Substitutions in a nanobody against an archaeal aspartic protease

The surface covered by this nanobody centred on an exposed β-strand of an archaeal clan AA aspartic protease. The strand offered backbone groups for hydrogen bonding and isoleucine side chains for hydrophobic contact, while the surrounding loops carried a mixture of acidic, polar and aromatic residues.

Target sequence: MKGFFRLGSPIIELKIEGRKVEALLDTGFNGHILLPNSIIQELGLDQIGISDYVTASGDNSFTKVYAGKILFLEEEIEVPILSTDADFALAGMELFDSCKIMIERKKEIVEVVKSR

Starting nanobody (VHH): QVQLVESGGGSVQAGGSLRLSCAASGKTFSIIAYGWFRQAPGKEREGVAALLTSDGKTYYADSVKGRFTVSLDNAKNTVYLQMNSLKPEDTALYYCAADTGAEEYPAGRHVFDYWGQGTQVTVSA

All structures and effects were computed rather than measured, with each effect resting on how a predicted interface was rated. Residues are numbered sequentially along each chain, without an antibody numbering scheme.

In the starting model, the binder's third complementarity-determining region (CDR3) lay along the strand, with G108, H110 and F112 making backbone hydrogen bonds to target D52, I50 and I48, respectively. From CDR2, K57 and Y59 reached target D52, and framework residues covered target G44 to I48. Each round modified the running best, initially this design.

Round 1 combined G108→R and F112→L in CDR3, and predicted affinity decreased sharply. Both original residues had bonded to the target backbone, and F112 had also rested against target G49. The variant could not be placed reliably on the target. Disturbed strand pairing was a plausible cause, but neither substitution could be singled out.

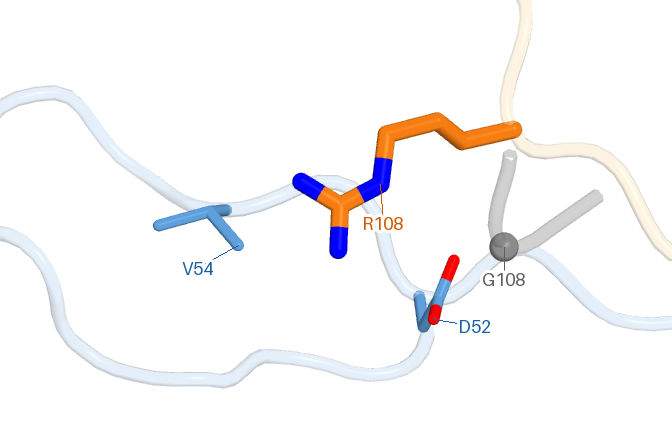
Binder G108→R near target D52 and V54, with the old side chain gray, the new one orange and target residues blue. Dashes in these pictures mark polar contacts in a single prediction; only those that persist from model to model count as bonds in the text.

In round 2, V111→T was predicted to be strongly deleterious. This CDR3 valine had contacted target I48, and the variant had no dependable binding pose. Threonine has nearly the shape of valine but replaces a methyl group with a hydroxyl, which suggested that this hydrophobic site tolerated polarity poorly.

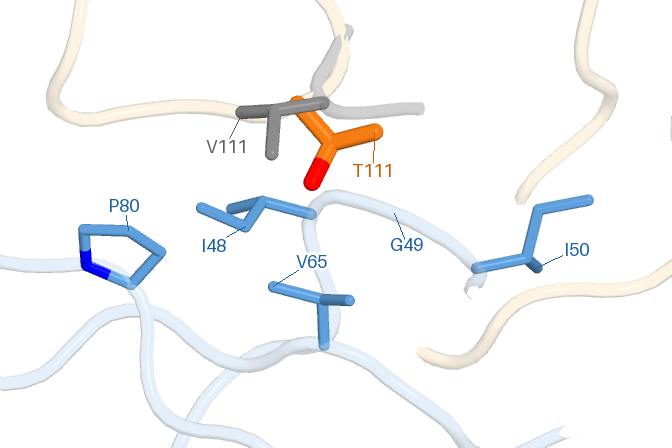
Binder V111→T, overlaid on the earlier design's pose, with target I48, G49, I50, V65 and P80.

Round 3 introduced R109→I and H110→Y, and the variant was predicted to bind more tightly. In CDR3, R109 had hydrogen-bonded to the backbone of target N30 and touched S51 and L82; isoleucine kept only L82, a suitable nonpolar partner. Y110 preserved the backbone bond to target I50 and added side-chain contact with it. Elsewhere, binder A50 met target I50 as Y59 left it, and binder Y59 and Y60 engaged target N60. Better hydrophobic packing probably contributed, although this round could not divide the credit. Both substitutions entered the running best.

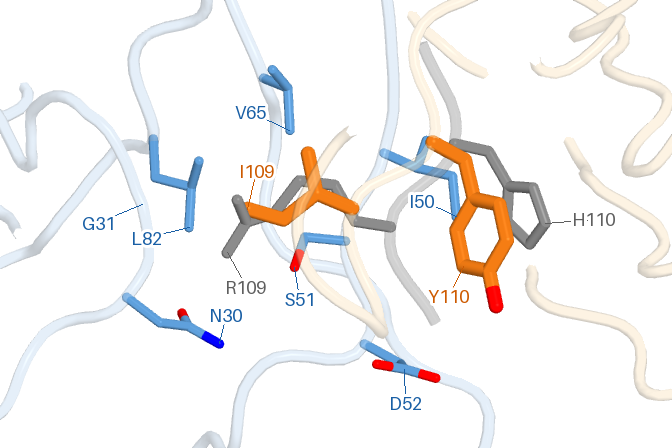
Binder R109→I and H110→Y with target N30, I50, S51 and L82.

Round 4 paired A50→F in CDR2 with Y105→H in CDR3, a combination predicted to be neutral. Phenylalanine retained alanine's contact with target I50 and added F62. Histidine only grazed target P80, whereas tyrosine had lain against both H32 and P80. A gain may have offset a loss, or neither may have mattered much. The pair was not retained.

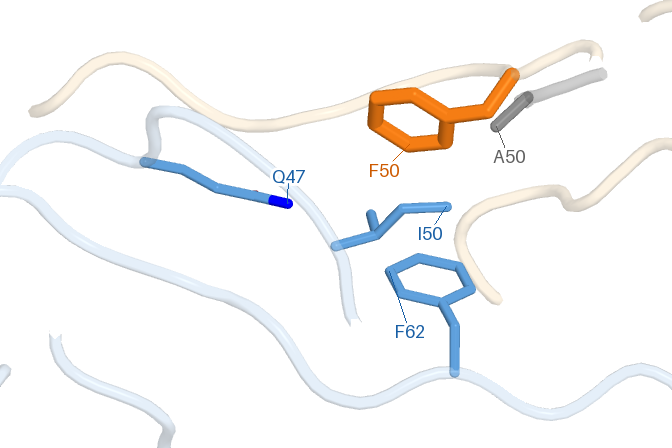
Binder A50→F with target Q47, I50 and F62.

With Y59→F and G108→R in round 5, predicted affinity decreased. Binder F59 still touched target D52, N60 and F62, but lacked the hydroxyl that had bonded to D52. Binder R108 kept glycine's backbone bonds and added a salt bridge to target D52 and contact with Y53. Extra contacts therefore did not guarantee improvement. The cost could not be assigned to either substitution, and both were discarded.

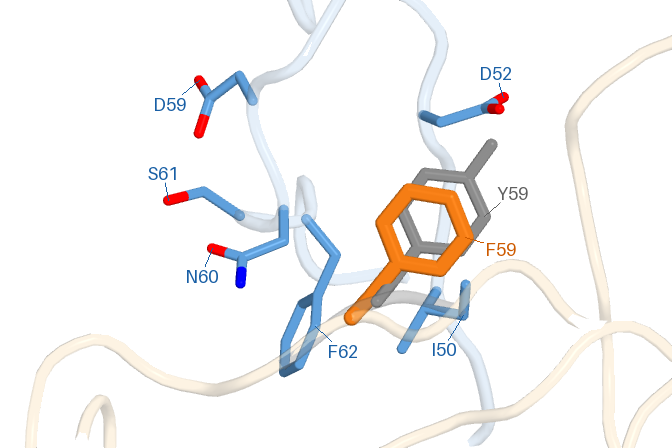
Binder Y59→F with target D52, N60 and F62.

Round 6 tested Y59→P alone, which was predicted to be deleterious. Of tyrosine's target partners, D52, N60 and F62, proline reached only F62, and binder K65 lost its hydrogen bond to target N60. The small ring probably covered too little of this surface, and may also have constrained the CDR2 backbone.

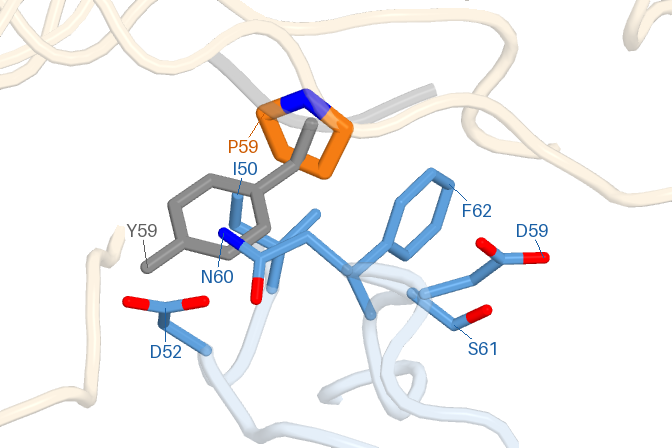
Binder Y59→P with target D52, N60 and F62.

The round 7 variant, carrying Y59→N and Y110→F, was predicted to bind much more weakly. Binder F110 kept tyrosine's contacts with target I50. Binder N59 touched target S61 and F62 but gave up D52 and N60, and nearby binder residues Y60, A61 and K65 lost contacts too. These losses pointed toward position 59, although a cost from removing the hydroxyl at 110 could not be excluded.

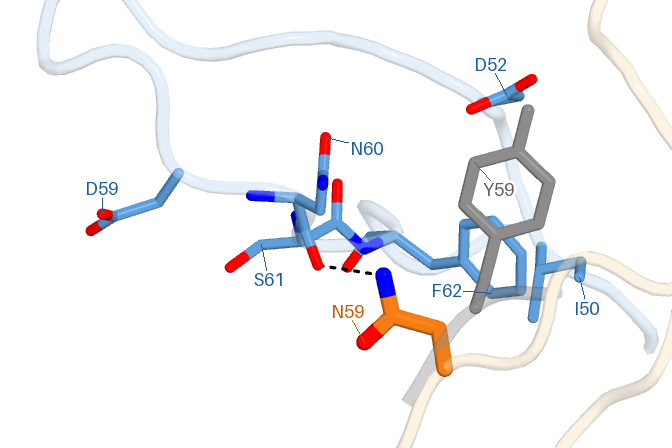
Binder Y59→N with target D52, N60, S61 and F62.

In round 8, P106→E lowered predicted affinity. The CDR3 proline had sat against target N30 and E94, whereas glutamate left both and contacted Y53. Repulsion between the new carboxylate and target E94 was a reasonable explanation.

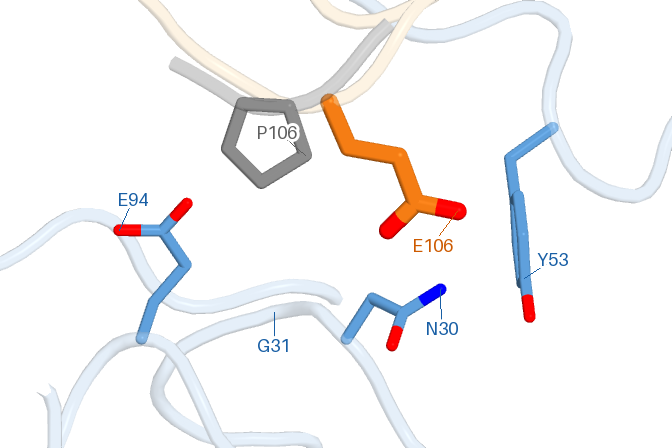
Binder P106→E with target N30, G31, Y53 and E94.

Round 9 made the reversion Y110→H, and this was predicted to be deleterious. Both residues bonded to the backbone of target I50 and lay against it, so the contacts did not explain the difference. The reversion did, however, isolate one half of round 3: with I109 present, tyrosine made a contribution of its own.

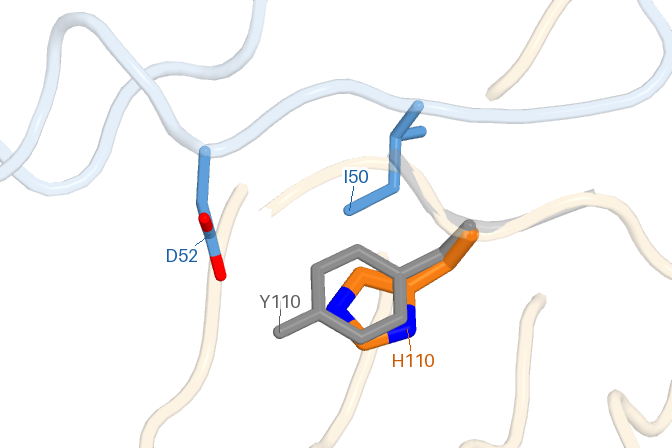
Binder Y110→H with target I50 and D52.

Round 10 combined P106→S with Y110→R and left predicted affinity essentially unchanged. Serine stayed against target N30 and made a backbone hydrogen bond with E94. Arginine kept the backbone bond to target I50 but lost the side-chain contact. Binder A107 gained a bond to target S51, while binder Y59 lost target D52 and gained I50. These rearrangements may have balanced out, and the running best stood.

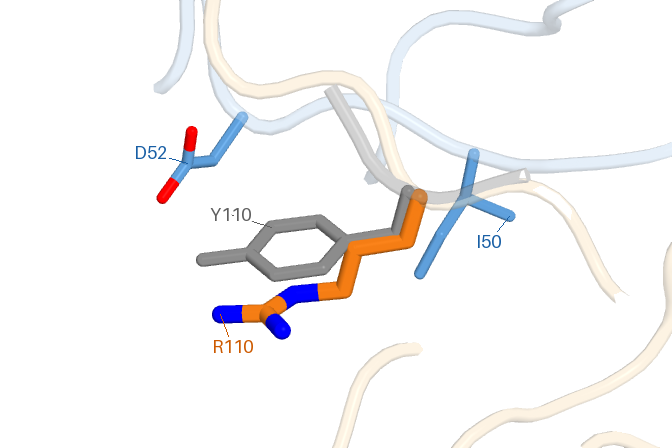
Binder Y110→R with target I50 and D52.

A50→L, in round 11, caused a large decrease in predicted affinity. Leucine touched target I50 as alanine had, but binder Y60 and K65 lost their hydrogen bonds to target N60, and framework E44 left target G44. New contacts from binder F37 and I109 did not compensate. Since the larger phenylalanine had been tolerated within the round 4 pair, size alone was an unlikely cause; leucine's branched shape may have shifted how the binder sat.

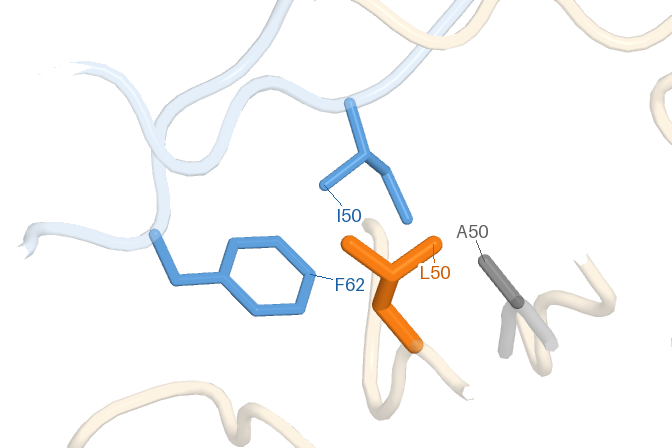
Binder A50→L with target I50 and F62.

Round 12 examined P106→S by itself, and it was predicted to be neutral. Where proline had simply touched target N30 and E94, serine hydrogen-bonded to the N30 backbone and to E94. The proline ring thus seemed dispensable, with a small uncharged residue fitting where glutamate had not. Proline remained in the running best.

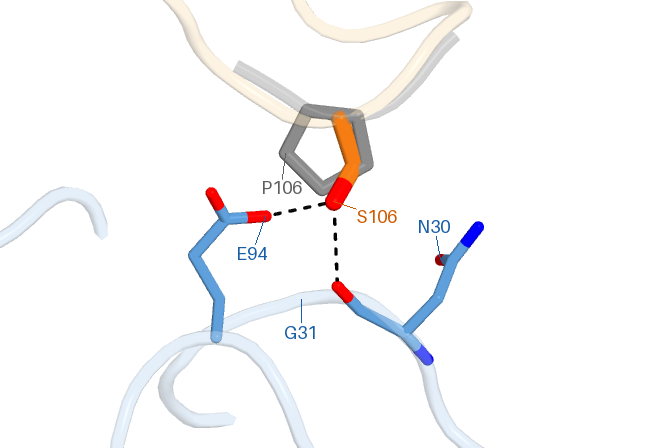
Binder P106→S with target N30, G31 and E94.

After Y110→K in round 13, the nanobody was predicted to bind more weakly. Lysine maintained both kinds of contact with target I50, but binder G108 lost a backbone hydrogen bond to target S51. Strand pairing may have loosened. Positive charge alone was a poor explanation, given the tolerance of arginine in round 10.

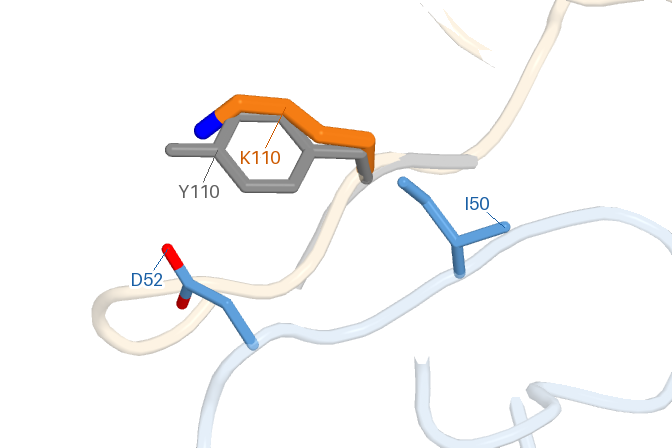
Binder Y110→K with target I50 and D52.

Round 14 brought I109→F, and predicted affinity decreased. Phenylalanine reached target S51 and Y53 in addition to isoleucine's partner, L82. However, binder P106 lost contact with target N30, and binder F112 with target I50. The larger ring may have been accommodated at the expense of its CDR3 neighbours.

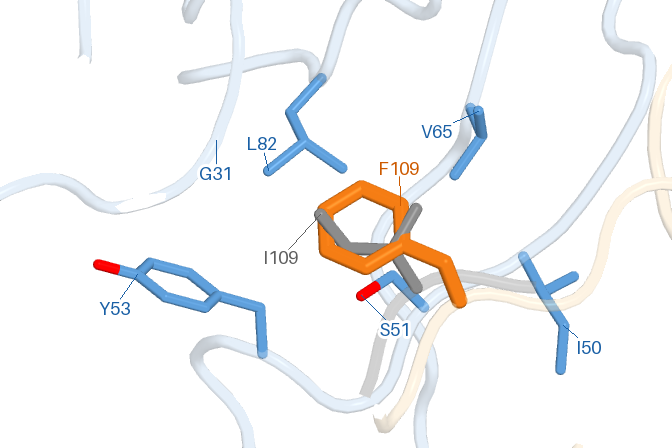
Binder I109→F with target S51, Y53 and L82.

In round 15, I109→N was also predicted to be deleterious. Asparagine exchanged the hydrophobic contact with target L82 for a hydrogen bond to S51, and binder F112 again left target I50. Together with the preceding round, this suggested a preference for a nonpolar side chain of moderate size.

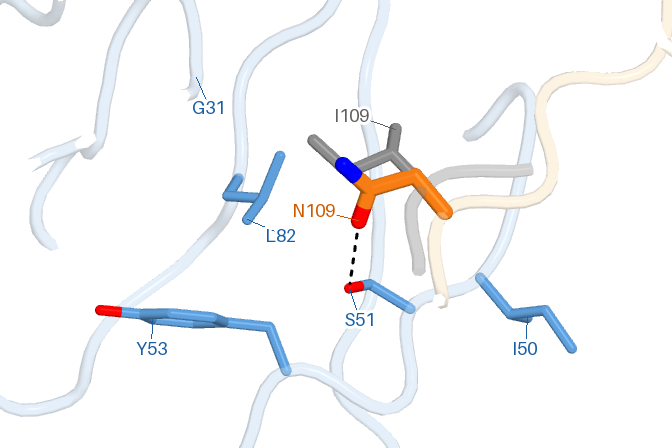
Binder I109→N with target S51, Y53 and L82.

Round 16 introduced Y59→W, and predicted affinity increased. Tryptophan kept tyrosine's contact with target F62, gave up D52 and N60, and reached I50 and K64. Binder L52 now touched target F62 and binder K57 formed a salt bridge with target D52, although binder Y60, A61 and K65 lost contacts. The broad indole ring probably covered the hydrophobic patch better. Hydrogen bonds to target N60 and from the tyrosine hydroxyl were evidently not essential, so their loss in earlier rounds was at most a partial explanation. W59 joined the running best.

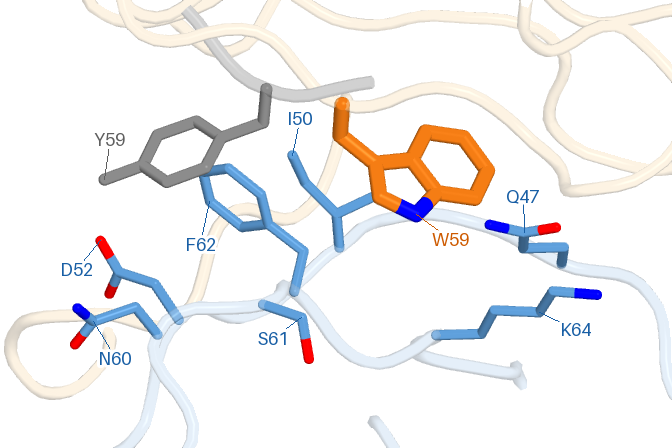
Binder Y59→W with target I50, D52, F62 and K64.

Round 17 combined Y105→R and Y110→S, which together were predicted to be strongly deleterious. Binder Y105 had contacted target H32 and P80, but arginine found no lasting partner. Serine kept only the backbone bond to target I50, and binder A50, L52 and V111 each lost a hydrophobic contact. Removing both rings probably left CDR3 poorly supported, though their separate effects were unresolved. Neither substitution was kept.

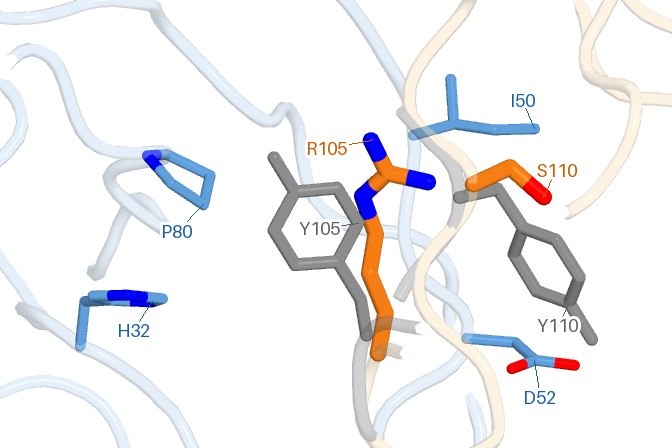
Binder Y110→S and Y105→R with target H32, I50, D52 and P80.

The best design overall came from round 16 and carried Y59→W, R109→I and H110→Y. Its interface was modelled with confidence, and it was predicted to bind much more tightly than the starting nanobody.

Final sequence: QVQLVESGGGSVQAGGSLRLSCAASGKTFSIIAYGWFRQAPGKEREGVAALLTSDGKTWYADSVKGRFTVSLDNAKNTVYLQMNSLKPEDTALYYCAADTGAEEYPAGIYVFDYWGQGTQVTVSA

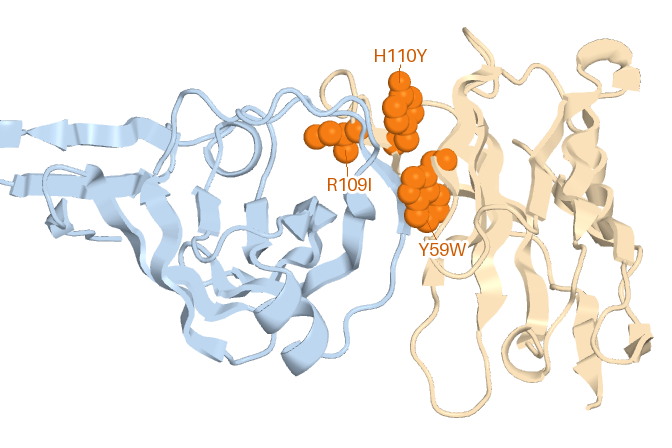
The final complex, with the target pale blue, the binder pale orange and side chains that differ from the start as orange spheres.

Taken together, the predictions favored a binder that paired its backbone with the target's I48 to D52 strand, through positions 108, 110 and 112, and covered the adjacent hydrophobic residues. The preferred binder side chains were tryptophan at 59 against target I50 and F62, isoleucine at 109 against L82, tyrosine at 110 against I50, and valine at 111 against I48 and P80. Binder position 106 accepted proline or serine. Binder Y105, G108 and F112 were changed only in pairs, so the case for keeping each was less direct.

The predictions disfavored threonine at binder position 111, glutamate at 106 beside target E94, leucine at 50, proline at 59, histidine or lysine at 110, and a bulky ring or polar amide at 109. On this surface, they generally rewarded well-fitted hydrophobic and aromatic side chains over additional hydrogen bonds or salt bridges.